# Substitutions in a minibinder against xylose isomerase

The target was xylose isomerase from Bacillota.

Target sequence, possibly one domain of the protein: MKYATRINSFLRFDSNLLNAFQSIGAIEGVDYVDLNYPEHFADYDIEVIKAKMEECGLKCNAINLRFRDKYIGGEFGNHEPSISQDAIALCREAADACRRLGGNQMIIWLGFDGFDYSFQIDYVSYWNRIVKAFRDVCDYSGVPVSIEYKPYEERVHAFIDSFGTAVSVLHDVDRENLGVTLDFCHMLMKKENPAFAAAWLLERGKLYNIHLNDGEGSTDDGLMVGTVNFWKTVEVMYYLKKYDFQGVIYFDTFPKREKAVEECEANIRMCRRIEQLIDTYGLCRMEKVVEQNDAVAVSNMMVALL

Starting minibinder sequence: SKAEEEAKELIRQARYLISDSEDGHHGPAERREIADRGRDLYRKLSQYPPTEKVKEFKERLEVLIERFSR

Computed backbone of the complex, before any changes:
């Protein structure tokens, strides 16, 4: 498995991006980072960033769009055309940066597109603006583009709030370079099964990225991988192995009382242990258990994996 | 210059605080900490000439302080 970690976790006590790359690159097992556009590009020229990443043995996995305060009323779907056009322009700039760094994809999370009250928005017009904006970005991009969704917190109702909505947008946009980024916590917040979403997208070649973390189900907790929902985490890893996932596992975890390096190492240890459990038991044996549709056989398999 | 470099460092700290505050869930104690850090950065930036960048980040810190003071 390939791993990337969250740069902002390393900036809590030292705001220098180049020092963060040095710390991350020293972690055994981390060969990738995601970069936030525009804020991670504010202090250094992109050629300086690229050179430092290479020095530290780091590759760019993804460019994550970070929409600023003018977008609090919405990004792509905003009723003000100038704000929607600015959001598209920001994505085009991020795509240029992604190509310059040799990044694997650009990730778009539309946290402010949504509504808080009945009758607040015209759902069909909003949908159509989002689809049109994604088509524009995908046609310009020159790199893979992925939708990341989250059901709420930034709004009472995010517009792209679920797996079903994200897939519906994916289909309506109808672009070969558009896929999905799944976040484990965001799926828990909607009471979705993370492995179901992963399997569906993997079968179609549309799982572009996965953000691993954990949570208690109500909020975006960003806890360490596998620490709360172990068996759901094992199930996700099972499908990543079954479909020979070629992407990068990104640790979208939030060290609040933890040291960033130690948290990242713990996430890697958990992922490696889960992969070892699957390999030792045997992927083909797990497939046969799944084919039985037998809850007791599943329970017996879980016991044997421990 | 010296003052310019000091302001750039404070702007970098403000940019990080704003970016990180947009990630994940924050409980009441953490919300107060974010607001306090925002107020501290706002106060420190106010000691420097009001360049376009200083003005920009003071305004953005005001938005952050309001959001996290509730």
């Amino acid at each position: 498995m390939k791993y990337a970690t969250r740069i902002n976790s390393f900036l809590r006590f030292d705001s220098n991006l180049l020092n963060a790359f040095q710390s991350i690159g020293a972690i055994e097992g981390v060969d990738y980072v995601d970069l936030n556009y525009p804020e991670h590009f504010a202090d250094y020229d992109i050629e300086v960033i690229k050179a430092k990443m290479e020095e530290c043995g780091l590759k760019c996995n993804a460019i994550n769009l970070r929409f600023r305060d003018k977008y609090i009323g919405g990004e792509f779907g905003n009723h003000e055309p100038s704000i929607s056009q600015d959001a598209i322009a920001l994505c085009r700039e991020a795509a240029d940066a992604c190509r310059r760094l040799g990044g694997n994809q650009m990730i778009i999370w539309l946290g402010f597109d949504g509504f808080d009250y009945s009758f607040q928005i015209d759902y069909v017009s909003y949908w159509n603006r989002i689809v049109k904006a994604f088509r524009d970005v995908c046609d310009y991009s020159g790199v893979p583009v992925s939708i990341e969704y989250k059901p709420y917190e930034e709004r009472v109702h995010a517009f792209i709030d679920s797996f079903g909505t994200a897939v519906s947008v994916l289909h309506d946009v109808d672009r070969e370079n558009l896929g999905v980024t799944l976040d484990f916590c965001h799926m828990l917040m909607k009471k979705e099964n993370p492995a179901f979403a992963a399997a569906w997208l993997l079968e179609r070649g549309k799982l572009y990225n996965i953000h691993l973390n954990d949570g208690e189900g109500s909020t975006d907790d960003g806890l360490m991988v596998g620490t709360v929902n172990f068996w759901k985490t094992v199930e996700v890893m099972y499908y990543l192995k079954k479909y020979d996932f070629q992407g990068v596992i990104y640790f979208d975890t939030f060290p609040k009382r933890e040291k960033a390096v130690e948290e990242c190492e713990a996430n890697i240890r958990m992922c490696r242990r889960i992969e070892q459990l699957i390999d030792t038991y045997g992927l083909c044996r797990m497939e046969k258990v799944v084919e039985q549709n037998d809850a007791v056989a599943v329970s017996n398999m879980m016991v044997a994996l421990l | 210059s010296k003052a310019e470099e000091e302001a750039k460092e404070l702007i970098r700290q403000a940019r990080y605080l704003i970016s990180d505050s947009e990630d994940g869930h924050h409980g009441p104690a953490e919300r107060r900490e974010i607001a306090d850090r925002g107020r501290d950065l706002y106060r420190k930036l106010s000691q420097y000439p009001p360049t376009e960048k200083v003005k920009e980040f003071k305004e953005r810190l005001e938005v952050l302080i309001e959001r996290f003071s509730r």

All structures and binding effects here were computed rather than measured, and may be mistaken.

Trial 1. Aspartate was put in place of Ser19, in the binder's first helix. Compared with the starting sequence, this binder showed a predicted gain in affinity. Serine had hydrogen-bonded to target Asn8 and Glu39. Aspartate kept the Asn8 bond, added one to Asn36 and formed salt bridges with target Arg66 and Arg68, which probably outweighed repulsion from nearby Glu39. This variant became the parent sequence, the best design so far and the basis for further substitutions.

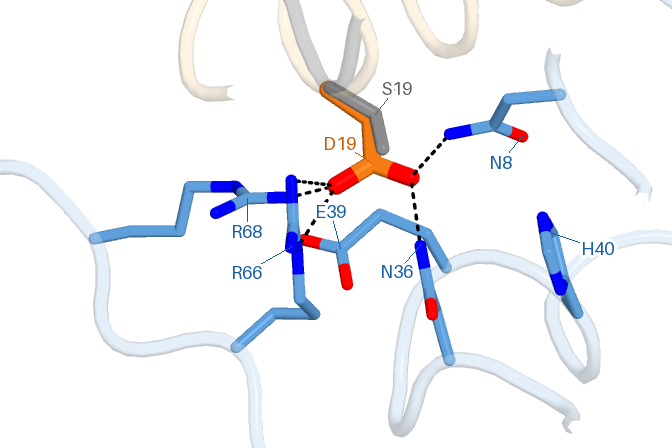
Aspartate (orange) in place of binder Ser19 (gray), with target residues including Asn8, Asn36, Arg66 and Arg68 (blue). Each close-up shows one of several predicted models, with close polar atoms joined by dashes; a bond that most other predictions lack is treated as absent in the text.

Trial 2. The variant with serine in place of first-helix Asp20 and leucine in place of loop residue His25 showed far poorer predicted binding. Asp20 had formed a salt bridge with target Arg6, while His25 had touched target Glu153, Thr219, Asp220 and Lys256. The new complex could not be modelled reliably, and neither substitution could be blamed alone. Both were discarded.

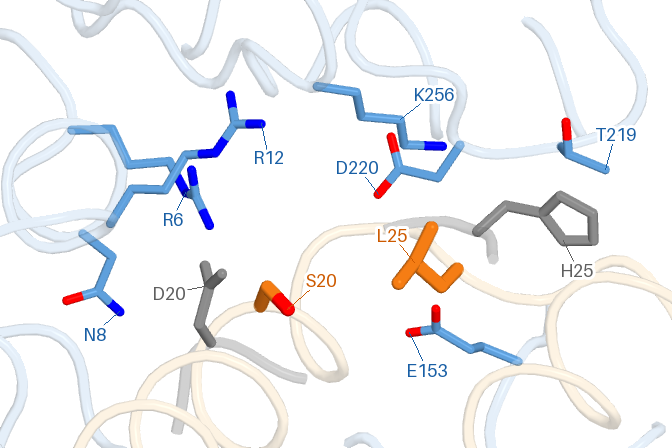
Serine and leucine in place of binder Asp20 and His25, with target Arg6, Glu153, Thr219 and Asp220.

Trial 3. With glutamate in place of Arg12 in its first helix, the binder was expected to bind less avidly. The arginine had rested against target Ser15 and paired with Asp43. Glutamate instead brought a negative charge beside Asp43, presumably turning attraction into repulsion. The parent sequence kept its arginine.

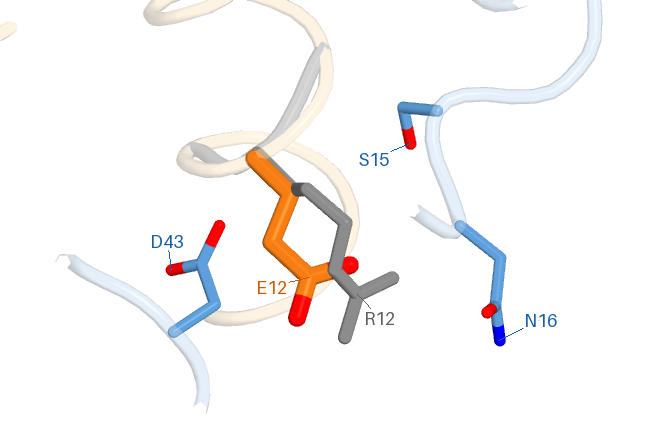
Glutamate in place of binder Arg12, with target Ser15, Asn16 and Asp43.

Trial 4. Aspartate in place of Glu30, in the second helix, gave a predicted gain in affinity over the parent sequence. The shorter side chain kept the salt bridge to target Lys256 and added another to Arg257. Elsewhere, binder Glu33 paired with target Arg12 and binder Arg37 hydrogen-bonded to that residue's backbone, although binder Asp23 lost its packing against target Arg6. Better charge pairing was the likely benefit, and Asp30 was carried forward.

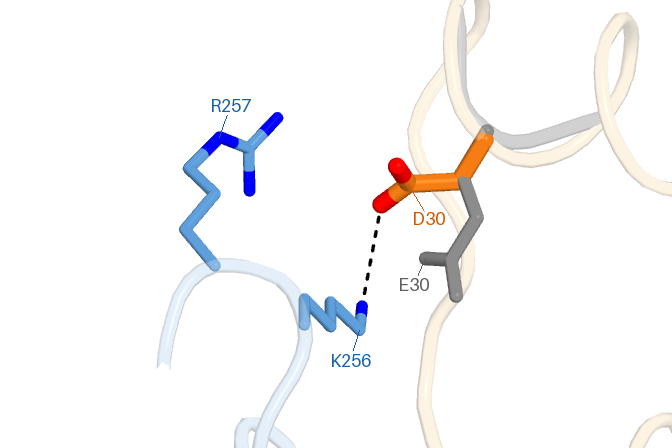
Aspartate in place of binder Glu30, with target Lys256 and Arg257.

Trial 5. The variant with tyrosine in place of Asp19 showed much poorer modelled binding. The ring lay against target Glu39 and Arg68 but gave up aspartate's bonds to Asn8, Asn36 and Arg66. Binder Asp20 also switched partners, from target Arg6 to target Arg12. New contacts elsewhere apparently could not replace this polar network, and Asp19 stayed.

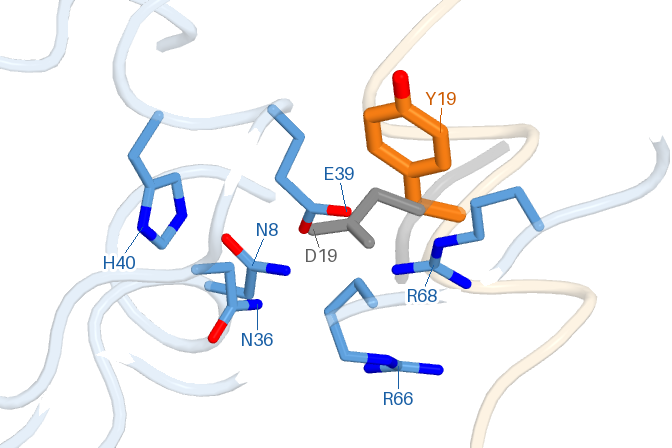
Tyrosine in place of binder Asp19, with target Asn8, Glu39, Arg66 and Arg68.

Trial 6. With serine in place of Gly24 in its loop, the binder was predicted to bind far less avidly. Glycine had only grazed target Glu153, Asp220 and Phe254, whereas serine pressed against Phe254 and hydrogen-bonded to Lys256. Binder Tyr16 and His25 lost their packing against target His40 and Asp220, respectively. The loop may have needed a backbone shape that glycine adopts most easily. Serine was dropped.

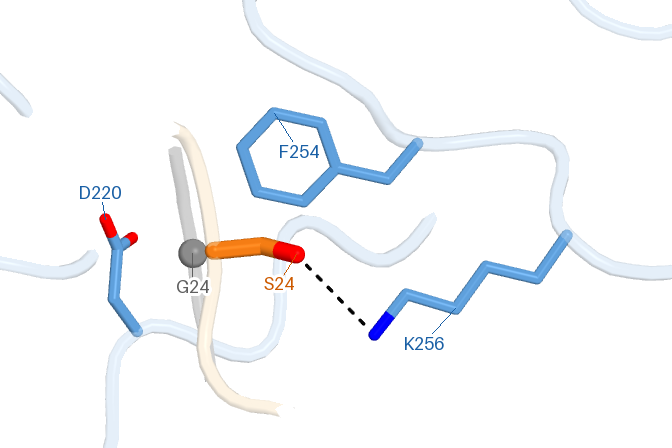
Serine in place of binder Gly24, with target Asp220, Phe254 and Lys256.

Trial 7. Relative to the parent sequence, the binder carrying asparagine in place of Gly24 showed a large computed loss of affinity. Asparagine settled against target Phe254 and nothing was lost elsewhere, so the contacts did not explain the result. Strain in the loop was again plausible, and glycine remained.

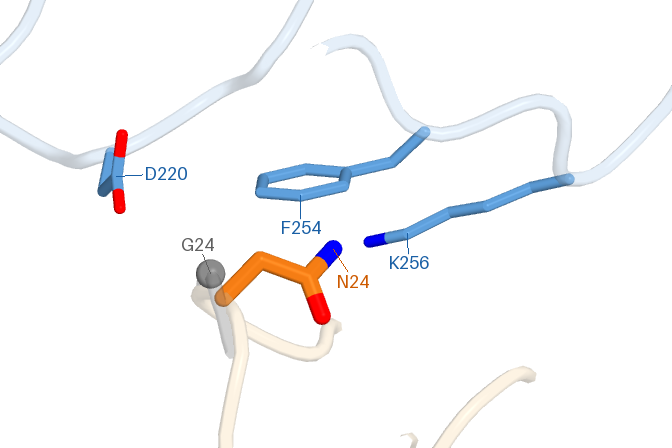
Asparagine in place of binder Gly24, with target Asp220, Phe254 and Lys256.

Trial 8. The variant with tyrosine in place of His25 showed essentially unchanged predicted binding. Tyrosine lost the hydrogen bond to target Glu153 and the packing against Asp220, but still touched Thr219 and kept the backbone hydrogen bonds to Asp220 and Lys256. This suggested that the shared contacts mattered more than the Glu153 bond. The parent sequence retained histidine.

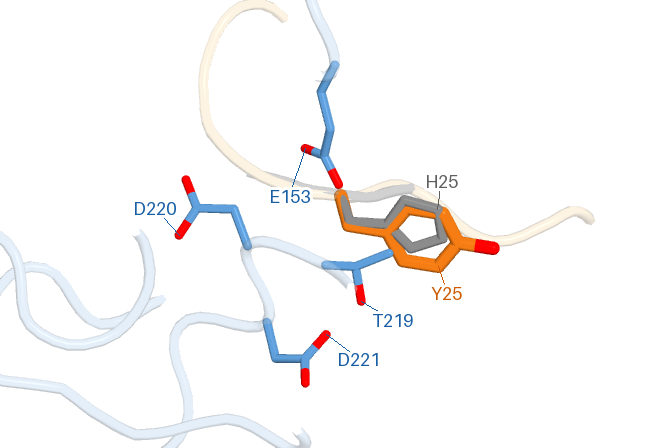
Tyrosine in place of binder His25, with target Glu153, Thr219 and Asp220.

Trial 9. With serine back in place of Asp19, the binder was expected to bind less avidly. Serine hydrogen-bonded to target Asn8 and Glu39 but lacked the Asn36 bond and the Arg66 salt bridge. Binder Arg12 also lost its salt bridge to target Asp43. The result agreed with the first trial, and aspartate was kept.

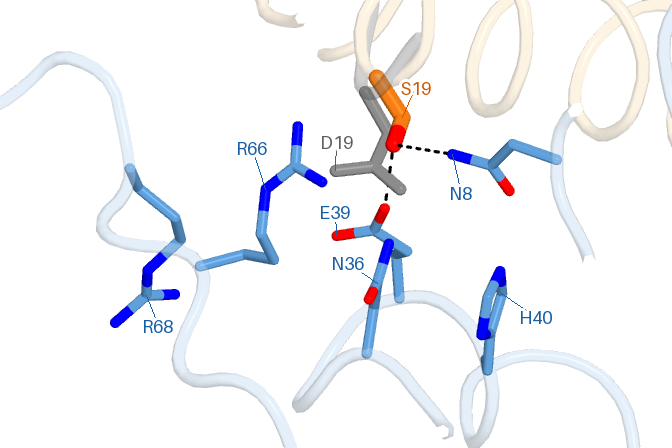
Serine in place of binder Asp19, with target Asn8, Asn36, Glu39 and Arg66.

Trial 10. Glutamate in place of Asp19 brought a large predicted loss of affinity against the parent sequence. It still hydrogen-bonded to target Asn8 and Asn36, but contacted Arg68 instead of Arg66 and made no salt bridge, while remaining near the negative Glu39. One extra methylene group apparently misplaced the charge, and several contacts elsewhere disappeared too. The substitution was not kept.

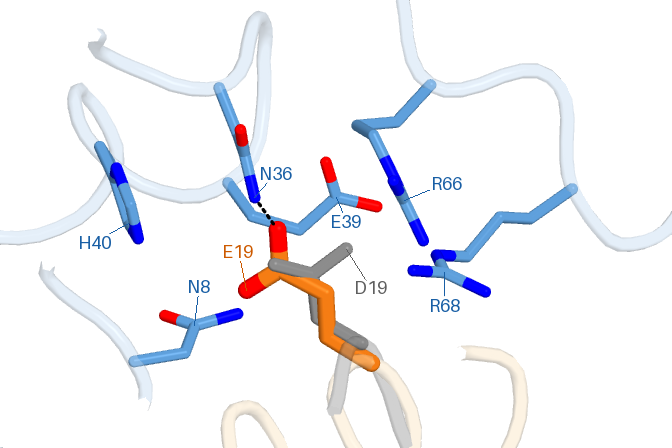
Glutamate in place of binder Asp19, with target Asn36, Glu39, Arg66 and Arg68.

Trial 11. The variant with tyrosine in place of Gly24 showed far poorer computed binding. Where glycine had made little contact, the ring leaned on target Phe254 and Lys256, and binder Asp30 lost its salt bridge to target Arg257. Small, medium and large replacements had all fared badly, pointing to a need for glycine itself, which was retained.

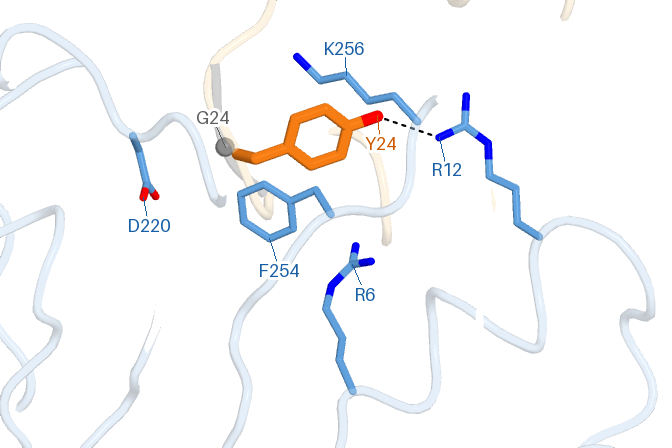
Tyrosine in place of binder Gly24, with target Asp220, Phe254 and Lys256.

Trial 12. With threonine in place of Asp19, the binder was predicted to bind much less avidly. No dependable bound structure emerged, so there were no new contacts to inspect. Threonine lacks the charge to pair with target Arg66, and its branched shape may explain why it fared worse than serine. The parent sequence was unchanged.

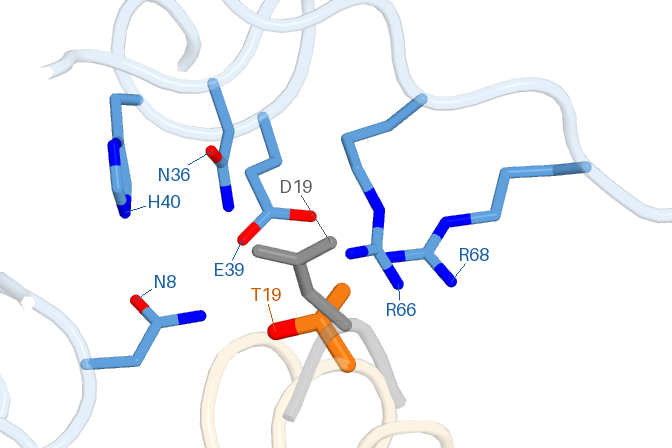
Threonine in place of binder Asp19, with target Asn8, Asn36 and Arg66.

Trial 13. Compared with the parent sequence, the binder carrying tryptophan in place of Arg12 showed a modelled loss of affinity. Tryptophan spread across target Ser15, Asn16, Asp43 and Tyr44, but offered Asp43 a hydrogen bond instead of a salt bridge. Positive charge seemed more valuable here than broader contact, and arginine stayed.

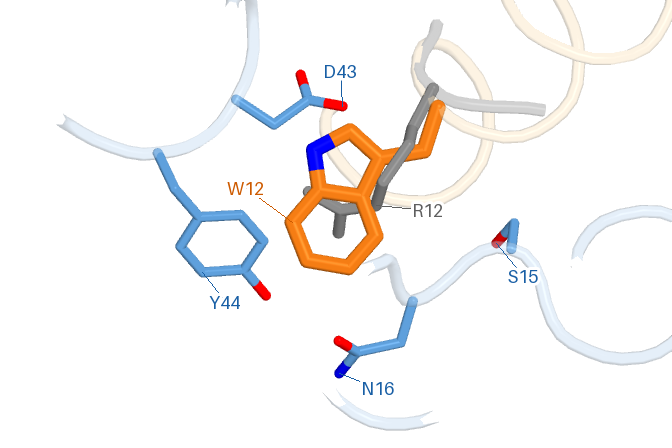
Tryptophan in place of binder Arg12, with target Ser15, Asn16, Asp43 and Tyr44.

Trial 14. The variant with tryptophan in place of Tyr16 and phenylalanine in place of Glu22, both in the first helix, showed better predicted binding. Tyr16 had touched target Leu11, Ser15 and His40. Tryptophan instead lay against target Asn8, Leu11 and Arg12 and hydrogen-bonded to the Asn8 backbone. Glu22 had hardly reached the target, whereas phenylalanine met target Arg68 and Phe112. Binder Arg60 also gained contact with target Asp69. Either ring, or both, could have supplied the gain, and both were kept.

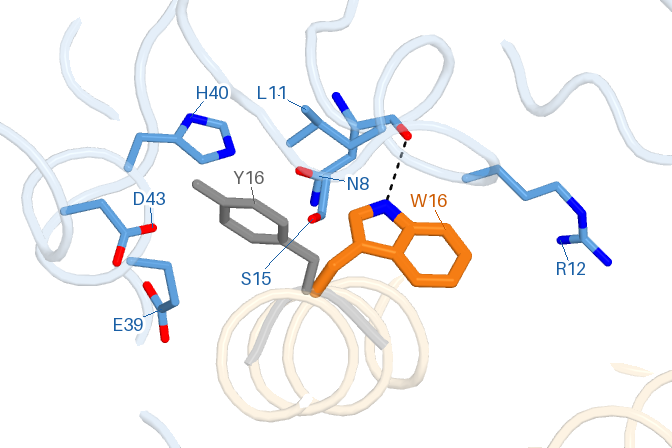
Tryptophan in place of binder Tyr16, with target Asn8, Leu11, Arg12, Ser15 and His40.

The best design overall thus carried Trp16, Asp19, Phe22 and Asp30, and was predicted to bind far better than the starting minibinder.

Final sequence: SKAEEEAKELIRQARWLIDDSFDGHHGPADRREIADRGRDLYRKLSQYPPTEKVKEFKERLEVLIERFSR

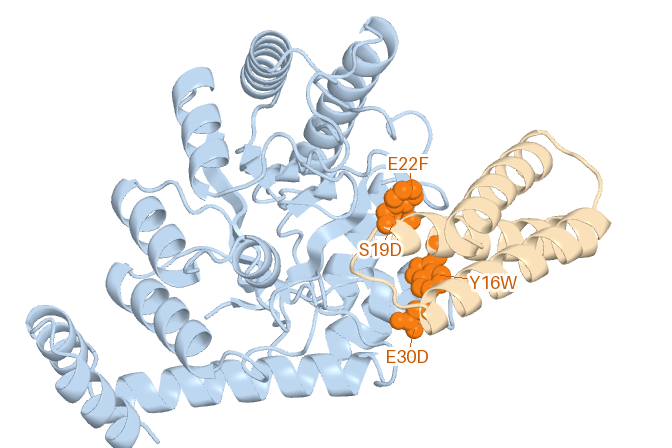
The final complex, with the target pale blue, the binder pale orange and the side chains that differ from the start as orange spheres.

The predictions favored a binder that matched this target's charges with side chains of suitable length. Binder position 19 called for aspartate, facing target Asn8, Asn36 and Arg66. Aspartate was also preferred at position 30, beside target Lys256 and Arg257, and arginine at position 12, near target Asp43. Tryptophan at 16 and phenylalanine at 22 were favored as a pair. The binder's loop did best with glycine at 24 and accepted histidine or tyrosine at 25. Binder Arg15, Asp20 and Asp23 supplied further salt bridges but were never tested alone. The predictions argued against a longer, bulkier or neutral residue at 19, any of the side chains tried at 24, and removing the positive charge at 12.